Side-chain replacements in a nanobody directed at a DUF1883 protein

The target is a DUF1883 domain-containing protein from Gammaproteobacteria.

Target sequence: MKFTHYDLGILIKNQVVEVSLSGNAANVYLMESRHFQEYKKARKRFGIGGLMMHTPVRLIVPHSGHWLVTLDFGGFIGKVDSNVKVYPANTSIEL

Starting nanobody, numbered sequentially along the chain: DVQLQASGGGSVQAGGSLRLSCVASQNISSFAYMGWYRQVPGSQRERVALIAGDFTDYAGSVEGRFTISRDNAKNSIYLQMNNLKPEDSAVYYCRAYDSRSYWGQGTQVTVSS

Folding the sequences together gives this model.
Amino acid sequence: MKFTHYDLGILIKNQVVEVSLSGNAANVYLMESRHFQEYKKARKRFGIGGLMMHTPVRLIVPHSGHWLVTLDFGGFIGKVDSNVKVYPANTSIEL
Amino acid sequence: DVQLQASGGGSVQAGGSLRLSCVASQNISSFAYMGWYRQVPGSQRERVALIAGDFTDYAGSVEGRFTISRDNAKNSIYLQMNNLKPEDSAVYYCRAYDSRSYWGQGTQVTVSS
Repeated sequence: MKFTHYDLGILIKNQVVEVSLSGNAANVYLMESRHFQEYKKARKRFGIGGLMMHTPVRLIVPHSGHWLVTLDFGGFIGKVDSNVKVYPANTSIEL
Repeated sequence: DVQLQASGGGSVQAGGSLRLSCVASQNISSFAYMGWYRQVPGSQRERVALIAGDFTDYAGSVEGRFTISRDNAKNSIYLQMNNLKPEDSAVYYCRAYDSRSYWGQGTQVTVSS
């Protein structure tokens, strides 16, 4: 099953991850790197996210760690163009 | 569209407890975040508690006293508020987020000395 991912490296609590989508709706998740193998193998979506119909999607880093963004269509055929931005922890971007 | 109904507010003496409920009109597992905010007249709405996946987060002023929880079967989130203080008096709003924000109508909490 196809997916797109962005390795964001080490992030700290309260940084804001902004995902912009163009095209079909997608499952968008902010997940820790330690869960990425389960995502690849069994499409277990541990983390923060959901099926996103609108853009931008803003997700807050809940604790320091190594984080990724994943995007997929849950086994359906589809396309999405995506872009990811990361903002500092004291950013006043509204969720 | 998404509708959120908050309830459980009321009057209580300092040190008391209240439990707020918020029922959504749709399956809450579809939201990236749900949470509680509060507002005193003349002030900006402040975030009190968030729940997202397996994560929770709290404002420093309520940490250790308030607990947010979720029941997917009832399409509801809750805020257990213990050891209430007069400064907790506010209108409490629930919110859901799926790249758009949805707000419930508020429920008043009043804590007297």

All structures and binding effects described here are computed rather than measured, and they may be mistaken.

1. The first design makes the replacement R100G in the binder's CDR3, where the arginine rests against H54 in a target loop. With R100G, the binder may well bind far less avidly than its parent, the best design so far, and the change is dropped. No reliable bound arrangement emerges. Glycine removes the side chain that meets the histidine and makes the backbone more flexible, and either effect could unsettle CDR3.

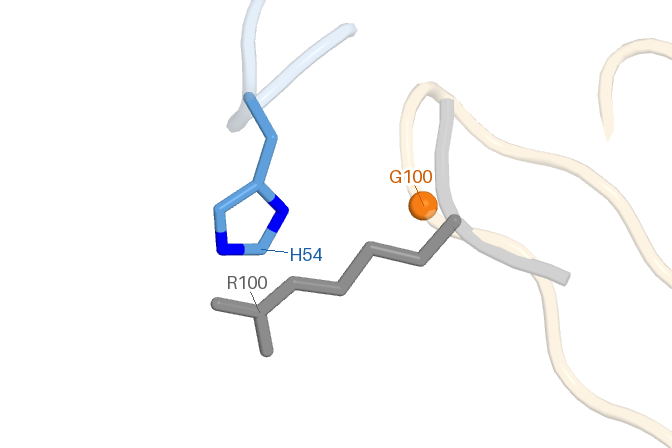
R100G is shown near target H54, with the old side chain in gray, the new one in orange and target residues in blue. Each close-up shows one of several predicted models, with close polar atoms joined by dashes; the text counts only contacts that most of the models share.

2. This design pairs Y33F in CDR1 with L50F in CDR2. Binder Y33 lies against target I48, L59 and L95 and hydrogen-bonds to the backbone of I60, while binder L50 makes no persistent contact. Should the pair be adopted, the target is expected to be held much more weakly, so the parent stays. The variant cannot be placed with confidence. Phenylalanine lacks the hydroxyl that probably makes the I60 bond, but added bulk at position 50 could also be responsible.

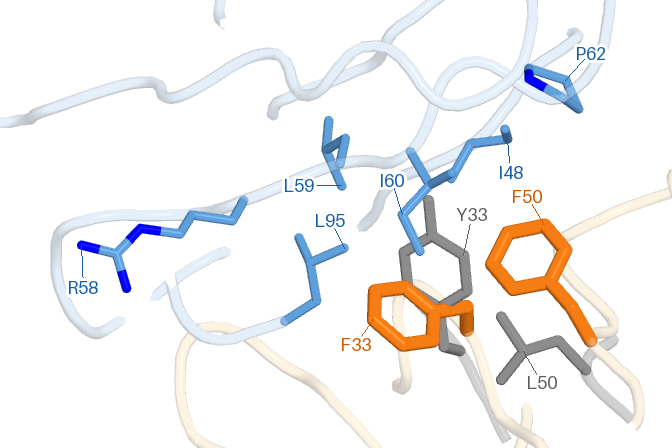
Y33F and L50F are shown with target I48, L59, I60 and L95.

3. F55R alters a CDR2 phenylalanine that sits among target I48, P62, H63 and W67. The binder bearing F55R is predicted to engage the target far less tightly than the parent does, and it is set aside. Its position on the target is uncertain. This largely nonpolar patch probably suits a flat ring better than a flexible, charged chain that is costly to withdraw from water.

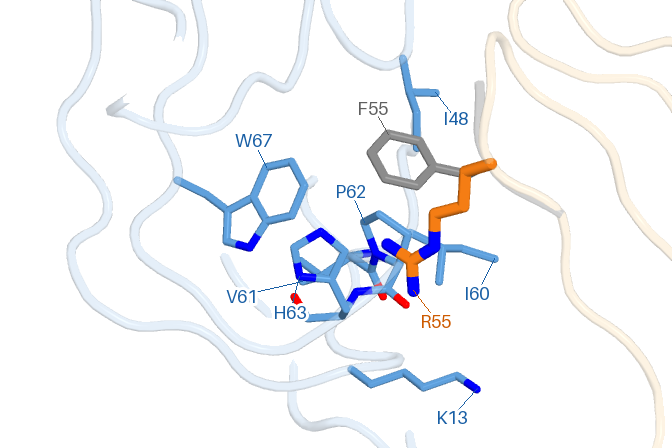
F55R, overlaid on the parent's pose, is shown with target I48, P62, H63 and W67.

4. A52Y in CDR2 is combined with Y97S in CDR3. Binder A52 touches target I48, and binder Y97 hydrogen-bonds to the backbone of target R58 while leaning on L95. Due to these replacements, the modelled interaction is severely undermined, and neither is kept. No dependable complex is obtained. Tyrosine may be too large for the alanine's place and serine too short to reach the strand, though the two effects cannot be separated.

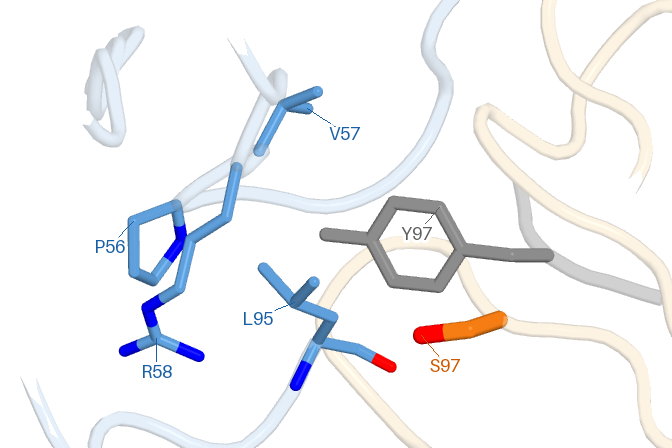
Y97S is shown with target P56, V57, R58 and L95.

5. Y33M changes only the CDR1 tyrosine, which meets target I48, L59 and L95 and bonds to the I60 backbone. Grafting Y33M onto the parent loosens its predicted grip, so the tyrosine stays. Methionine keeps the nonpolar contacts with I48, L59 and L95 but loses the hydrogen bond. Hydrophobic bulk thus appears to do only part of the tyrosine's work.

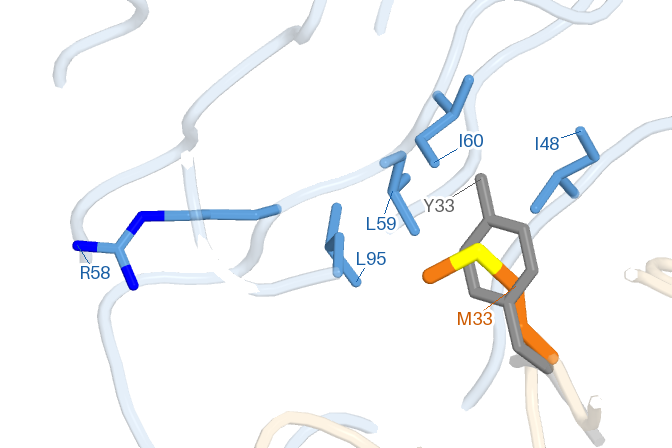
Y33M is shown with target I48, L59, I60 and L95.

6. Y97D and R100Q are evaluated together in CDR3, replacing the tyrosine that meets target R58 and L95 and the arginine beside target H54. This binder is computed to bind much more weakly than the parent and is discarded. The model finds no convincing placement. Although aspartate might seem a natural partner for R58, the tyrosine bonds to that residue's backbone, which a short acid may not reach. The glutamine may also contribute to the loss.

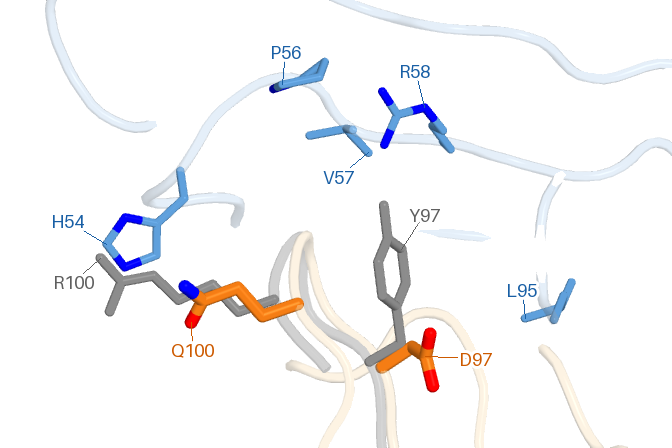
Y97D and R100Q are shown with target H54, R58 and L95.

7. F31T replaces a CDR1 phenylalanine that only grazes target G49. With F31T, the binder is expected to bind far less avidly, and the parent is retained. The bound arrangement becomes uncertain, a result that so slight a contact does not explain. The ring may help to shape CDR1, but this is conjecture.

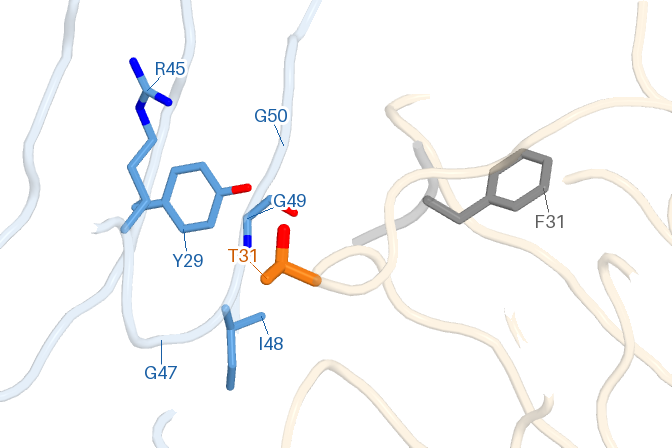
F31T, overlaid on the parent's pose, is shown with target G47, I48, G49 and G50.

8. D54E and F55Y alter adjacent CDR2 residues. Binder D54 has no lasting contact, whereas F55 lies against target I48, P62, H63 and W67. Should both be adopted, the target is predicted to be held more tightly, and this design becomes the parent. Y55 keeps the ring's contacts, reaches target G47 and gains a hydrogen bond to target E32. Binder E54 also approaches E32, an unfavorable meeting of like charges. The new hydroxyl is therefore the likelier source of the gain, although neither replacement is tested alone.

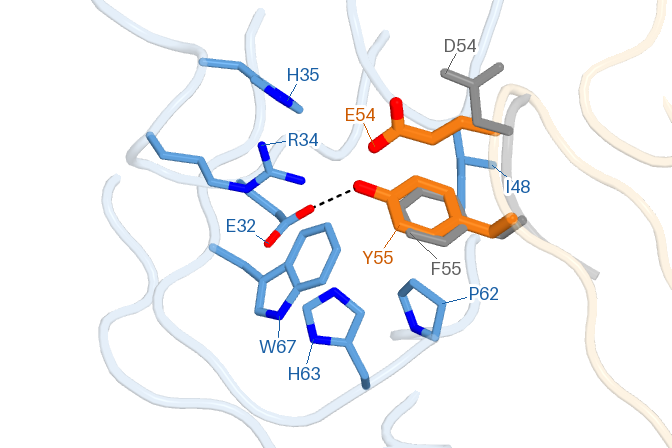
F55Y and D54E are shown with target E32, I48, P62, H63 and W67.

9. Y97F removes the hydroxyl from the CDR3 tyrosine that bonds to the target's R58 backbone and touches its L95. The binder bearing Y97F engages the target far less tightly in the model, and Y97 is kept. The ring still meets L95, but the R58 bond disappears, as does a salt bridge elsewhere between binder D57 and target K13. The hydroxyl probably helps to fix the orientation of the whole binder.

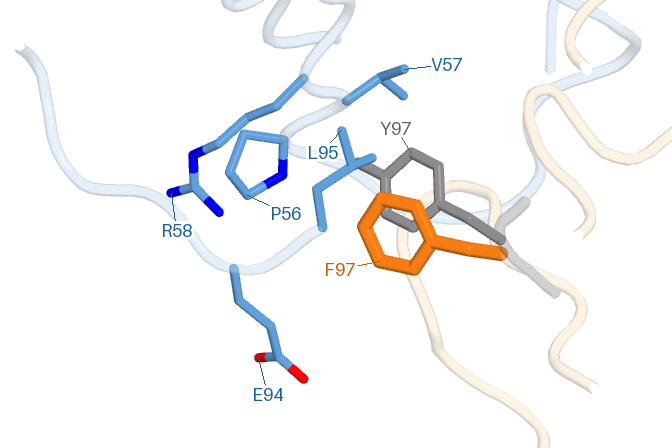
Y97F is shown with target V57, R58 and L95.

10. Y33E puts an acid in place of the CDR1 tyrosine, which in this parent contacts target I48 and L59 and bonds to the I60 backbone. Due to Y33E, the predicted interaction is greatly undermined, and the replacement is rejected. No trustworthy pose results. Glutamate would bring a charge among aliphatic side chains with no evident partner, a likely reason why it fares worse than methionine did.

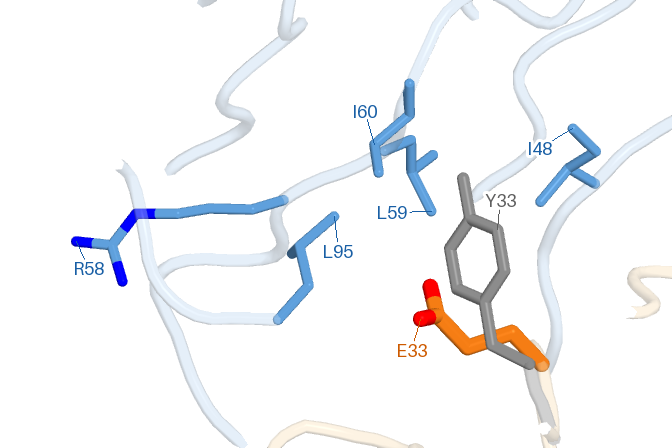
Y33E, overlaid on the parent's pose, is shown with target I48, L59 and I60.

11. R95Y changes a CDR3 arginine that lies against the target's L95 and hydrogen-bonds to its backbone. Grafting R95Y onto the parent is expected to loosen its grip greatly, so the arginine remains. The variant has no well-defined position on the target. Loss of the backbone bond or a poorly accommodated hydroxyl might matter, but the contacts do not settle the cause.

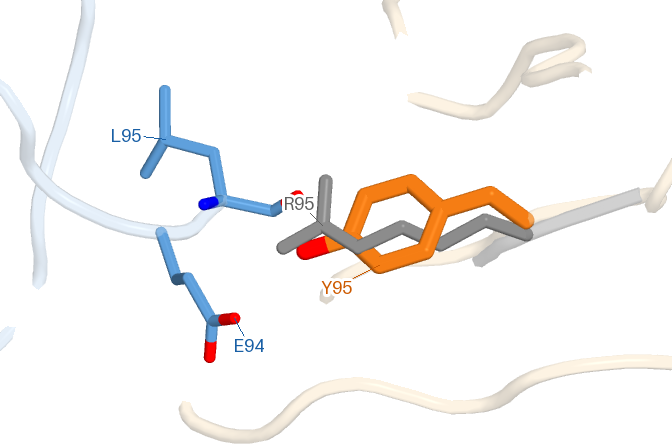
R95Y, overlaid on the parent's pose, is shown with target E94 and L95.

12. Y55R in CDR2 is evaluated with D98E in CDR3. Binder Y55 bonds to target E32 and covers G47, I48, P62, H63 and W67, while binder D98 merely brushes target M52. This binder is predicted to bind far more weakly than the parent and is not pursued. Again the complex is poorly defined. The result agrees with F55R and suggests that a possible charge pairing with E32 cannot substitute for the ring, though D98E may share the blame.

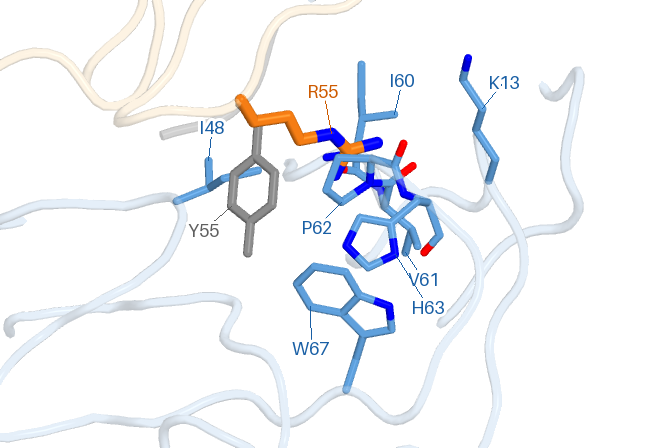
Y55R, overlaid on the parent's pose, is shown with target I48, P62, H63 and W67.

13. G53F adds a side chain to a CDR2 glycine that has only marginal contact with target G47. With G53F, the binder may well bind the target more avidly, and the replacement is carried forward. The new ring settles against F46 and G47 in a target loop. It probably buries surface that glycine leaves uncovered, since F46 offers an aromatic partner and G47 has no side chain to obstruct the approach.

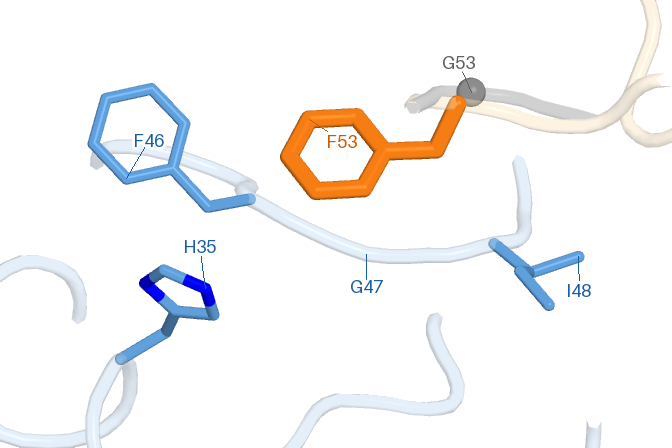
G53F is shown with target F46, G47 and I48.

14. Y33A truncates the CDR1 tyrosine, which now contacts target I48, L59 and I60 and retains its bond to the I60 backbone. Should Y33A be adopted, the target is expected to be held far more weakly, and the parent stands. No credible binding mode is found. Alanine presumably gives up both the hydrogen bond and most of the nonpolar contact that methionine preserved.

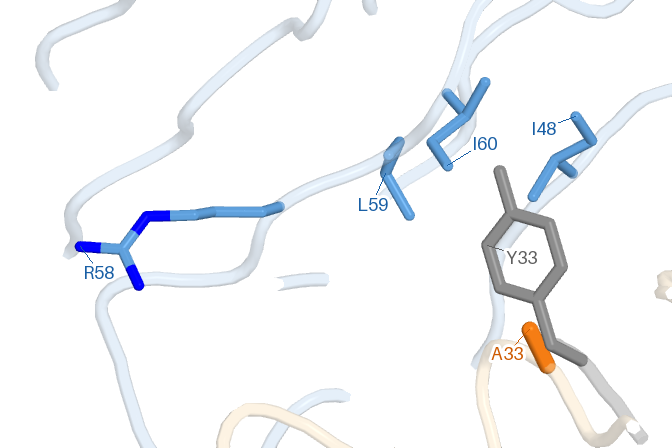
Y33A is shown with target I48, L59 and I60.

15. R95K exchanges one basic CDR3 residue for another, at a position where the arginine no longer makes steady contact in the current parent. The binder bearing R95K is computed to engage the target about as tightly as the parent does, and the replacement is not taken up. Lysine lies against target L95, apparently to little benefit. Arginine's guanidinium group thus seems dispensable in this parent.

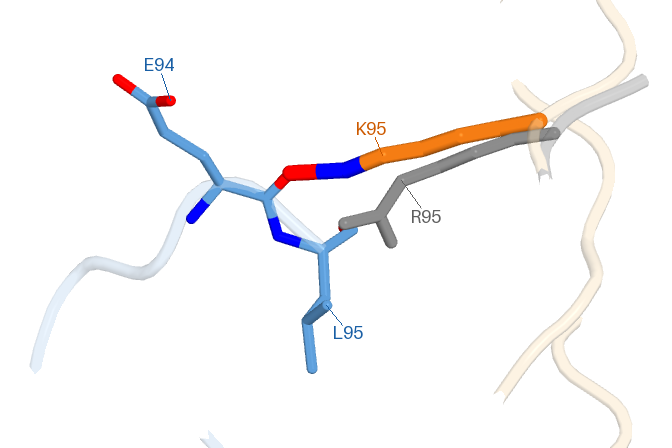
R95K is shown with target E94 and L95.

16. Y97K replaces the CDR3 tyrosine, whose steady contact in this parent is its hydrogen bond to the target's R58 backbone. Due to Y97K, the modelled interaction is strongly undermined, and the design is abandoned. The binder cannot be positioned reliably. Lysine can donate hydrogen bonds, but it is flexible and brings positive charge near R58, so it is probably a poor substitute for a hydroxyl held on a rigid ring.

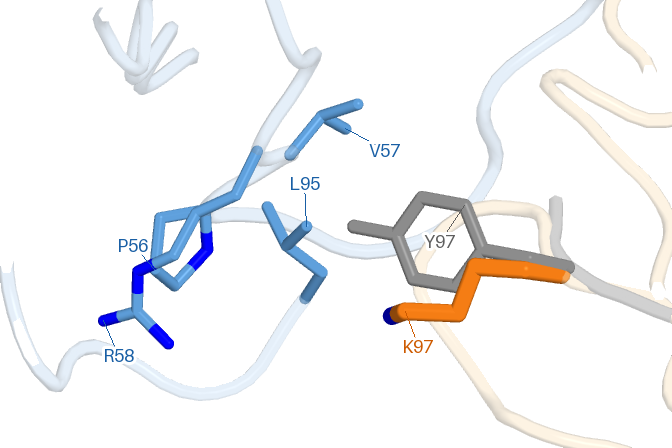
Y97K is shown with target V57, R58 and L95.

17. F53V and Y55I exchange two CDR2 rings for branched aliphatic chains. Binder F53 rests on target F46 and G47, and Y55 bonds to target E32 while meeting I48, P62, H63 and W67. Grafting the pair onto the parent sharply loosens its predicted grip, so both rings stay. V53 makes no stable contact, and I55 touches G47, I48 and P62 but loses E32, H63 and W67. Hydrogen bonds from binder Y33 to target I60 and from binder R100 to target H54 also vanish. New contacts, of binder R47 with target N14 and I60 and of binder E54 with target F46, evidently fail to compensate. The smaller side chains seem to let the binder shift, though their separate roles are unresolved.

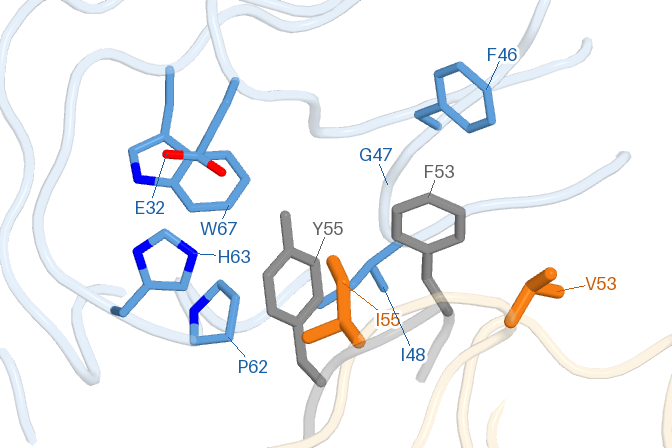
Y55I and F53V are shown with target E32, F46, I48, P62, H63 and W67.

18. R95F is evaluated in CDR3, where the parent's arginine has no persistent target contact. This binder is predicted to bind more strongly than the parent, and the replacement is kept. F95 lies against target L95, binder S99 gains contact with target M52, and binder S101 forms a hydrogen bond to the target's L95 backbone. A nonpolar ring plausibly suits the leucine better than a basic chain does and helps CDR3 to settle. The contrast with R95Y could reflect the hydroxyl, but that design also lacked F53, so the comparison is imperfect.

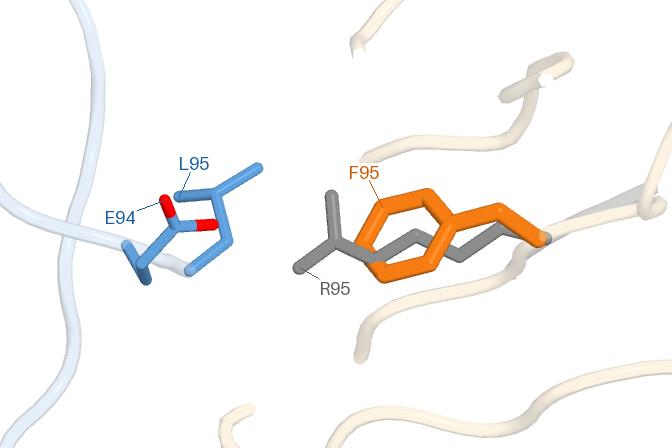
R95F is shown with target E94 and L95.

This last design is the best overall. It carries G53F, D54E, F55Y and R95F, has a confidently modelled interface and is predicted to bind far better than the starting nanobody.

Final sequence: DVQLQASGGGSVQAGGSLRLSCVASQNISSFAYMGWYRQVPGSQRERVALIAFEYTDYAGSVEGRFTISRDNAKNSIYLQMNNLKPEDSAVYYCFAYDSRSYWGQGTQVTVSS

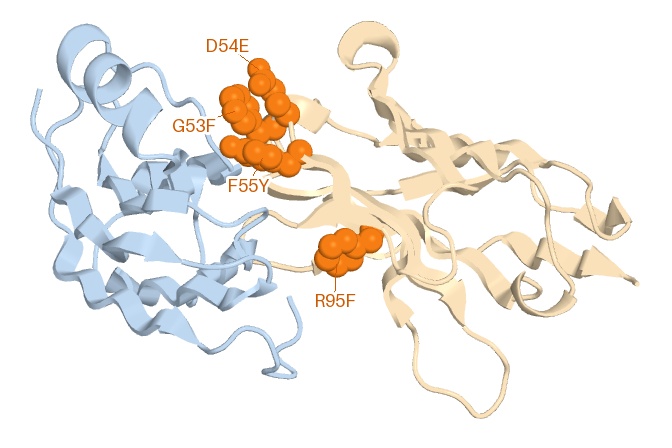
The final complex is shown with the target in pale blue, the binder in pale orange and the side chains that differ from the start as orange spheres.

For this target, the predictions favor aromatic side chains that cover nonpolar surface and, at particular sites, also supply a hydrogen bond. Binder positions 33 and 97 call for tyrosine, which reaches the target backbone at I60 and R58 respectively. Position 55 needs a ring against target I48, P62, H63 and W67, probably best a tyrosine that can bond to E32. Phenylalanine is favored at position 53, against target F46 and G47, and at position 95, against target L95. The best model also retains binder F31, the small A32 and A52 beside target G49 and I48, the salt bridge from binder D57 to target K13, binder S99 and R100 against target H54, and the bond from binder S101 to the target's L95 backbone. The predictions argue against introducing charge at positions 33, 55 or 97, removing the hydroxyl at 33 or 97, placing tyrosine at 95 or glycine at 100, and shrinking the interface rings, even one that appears to contribute as little contact as F31.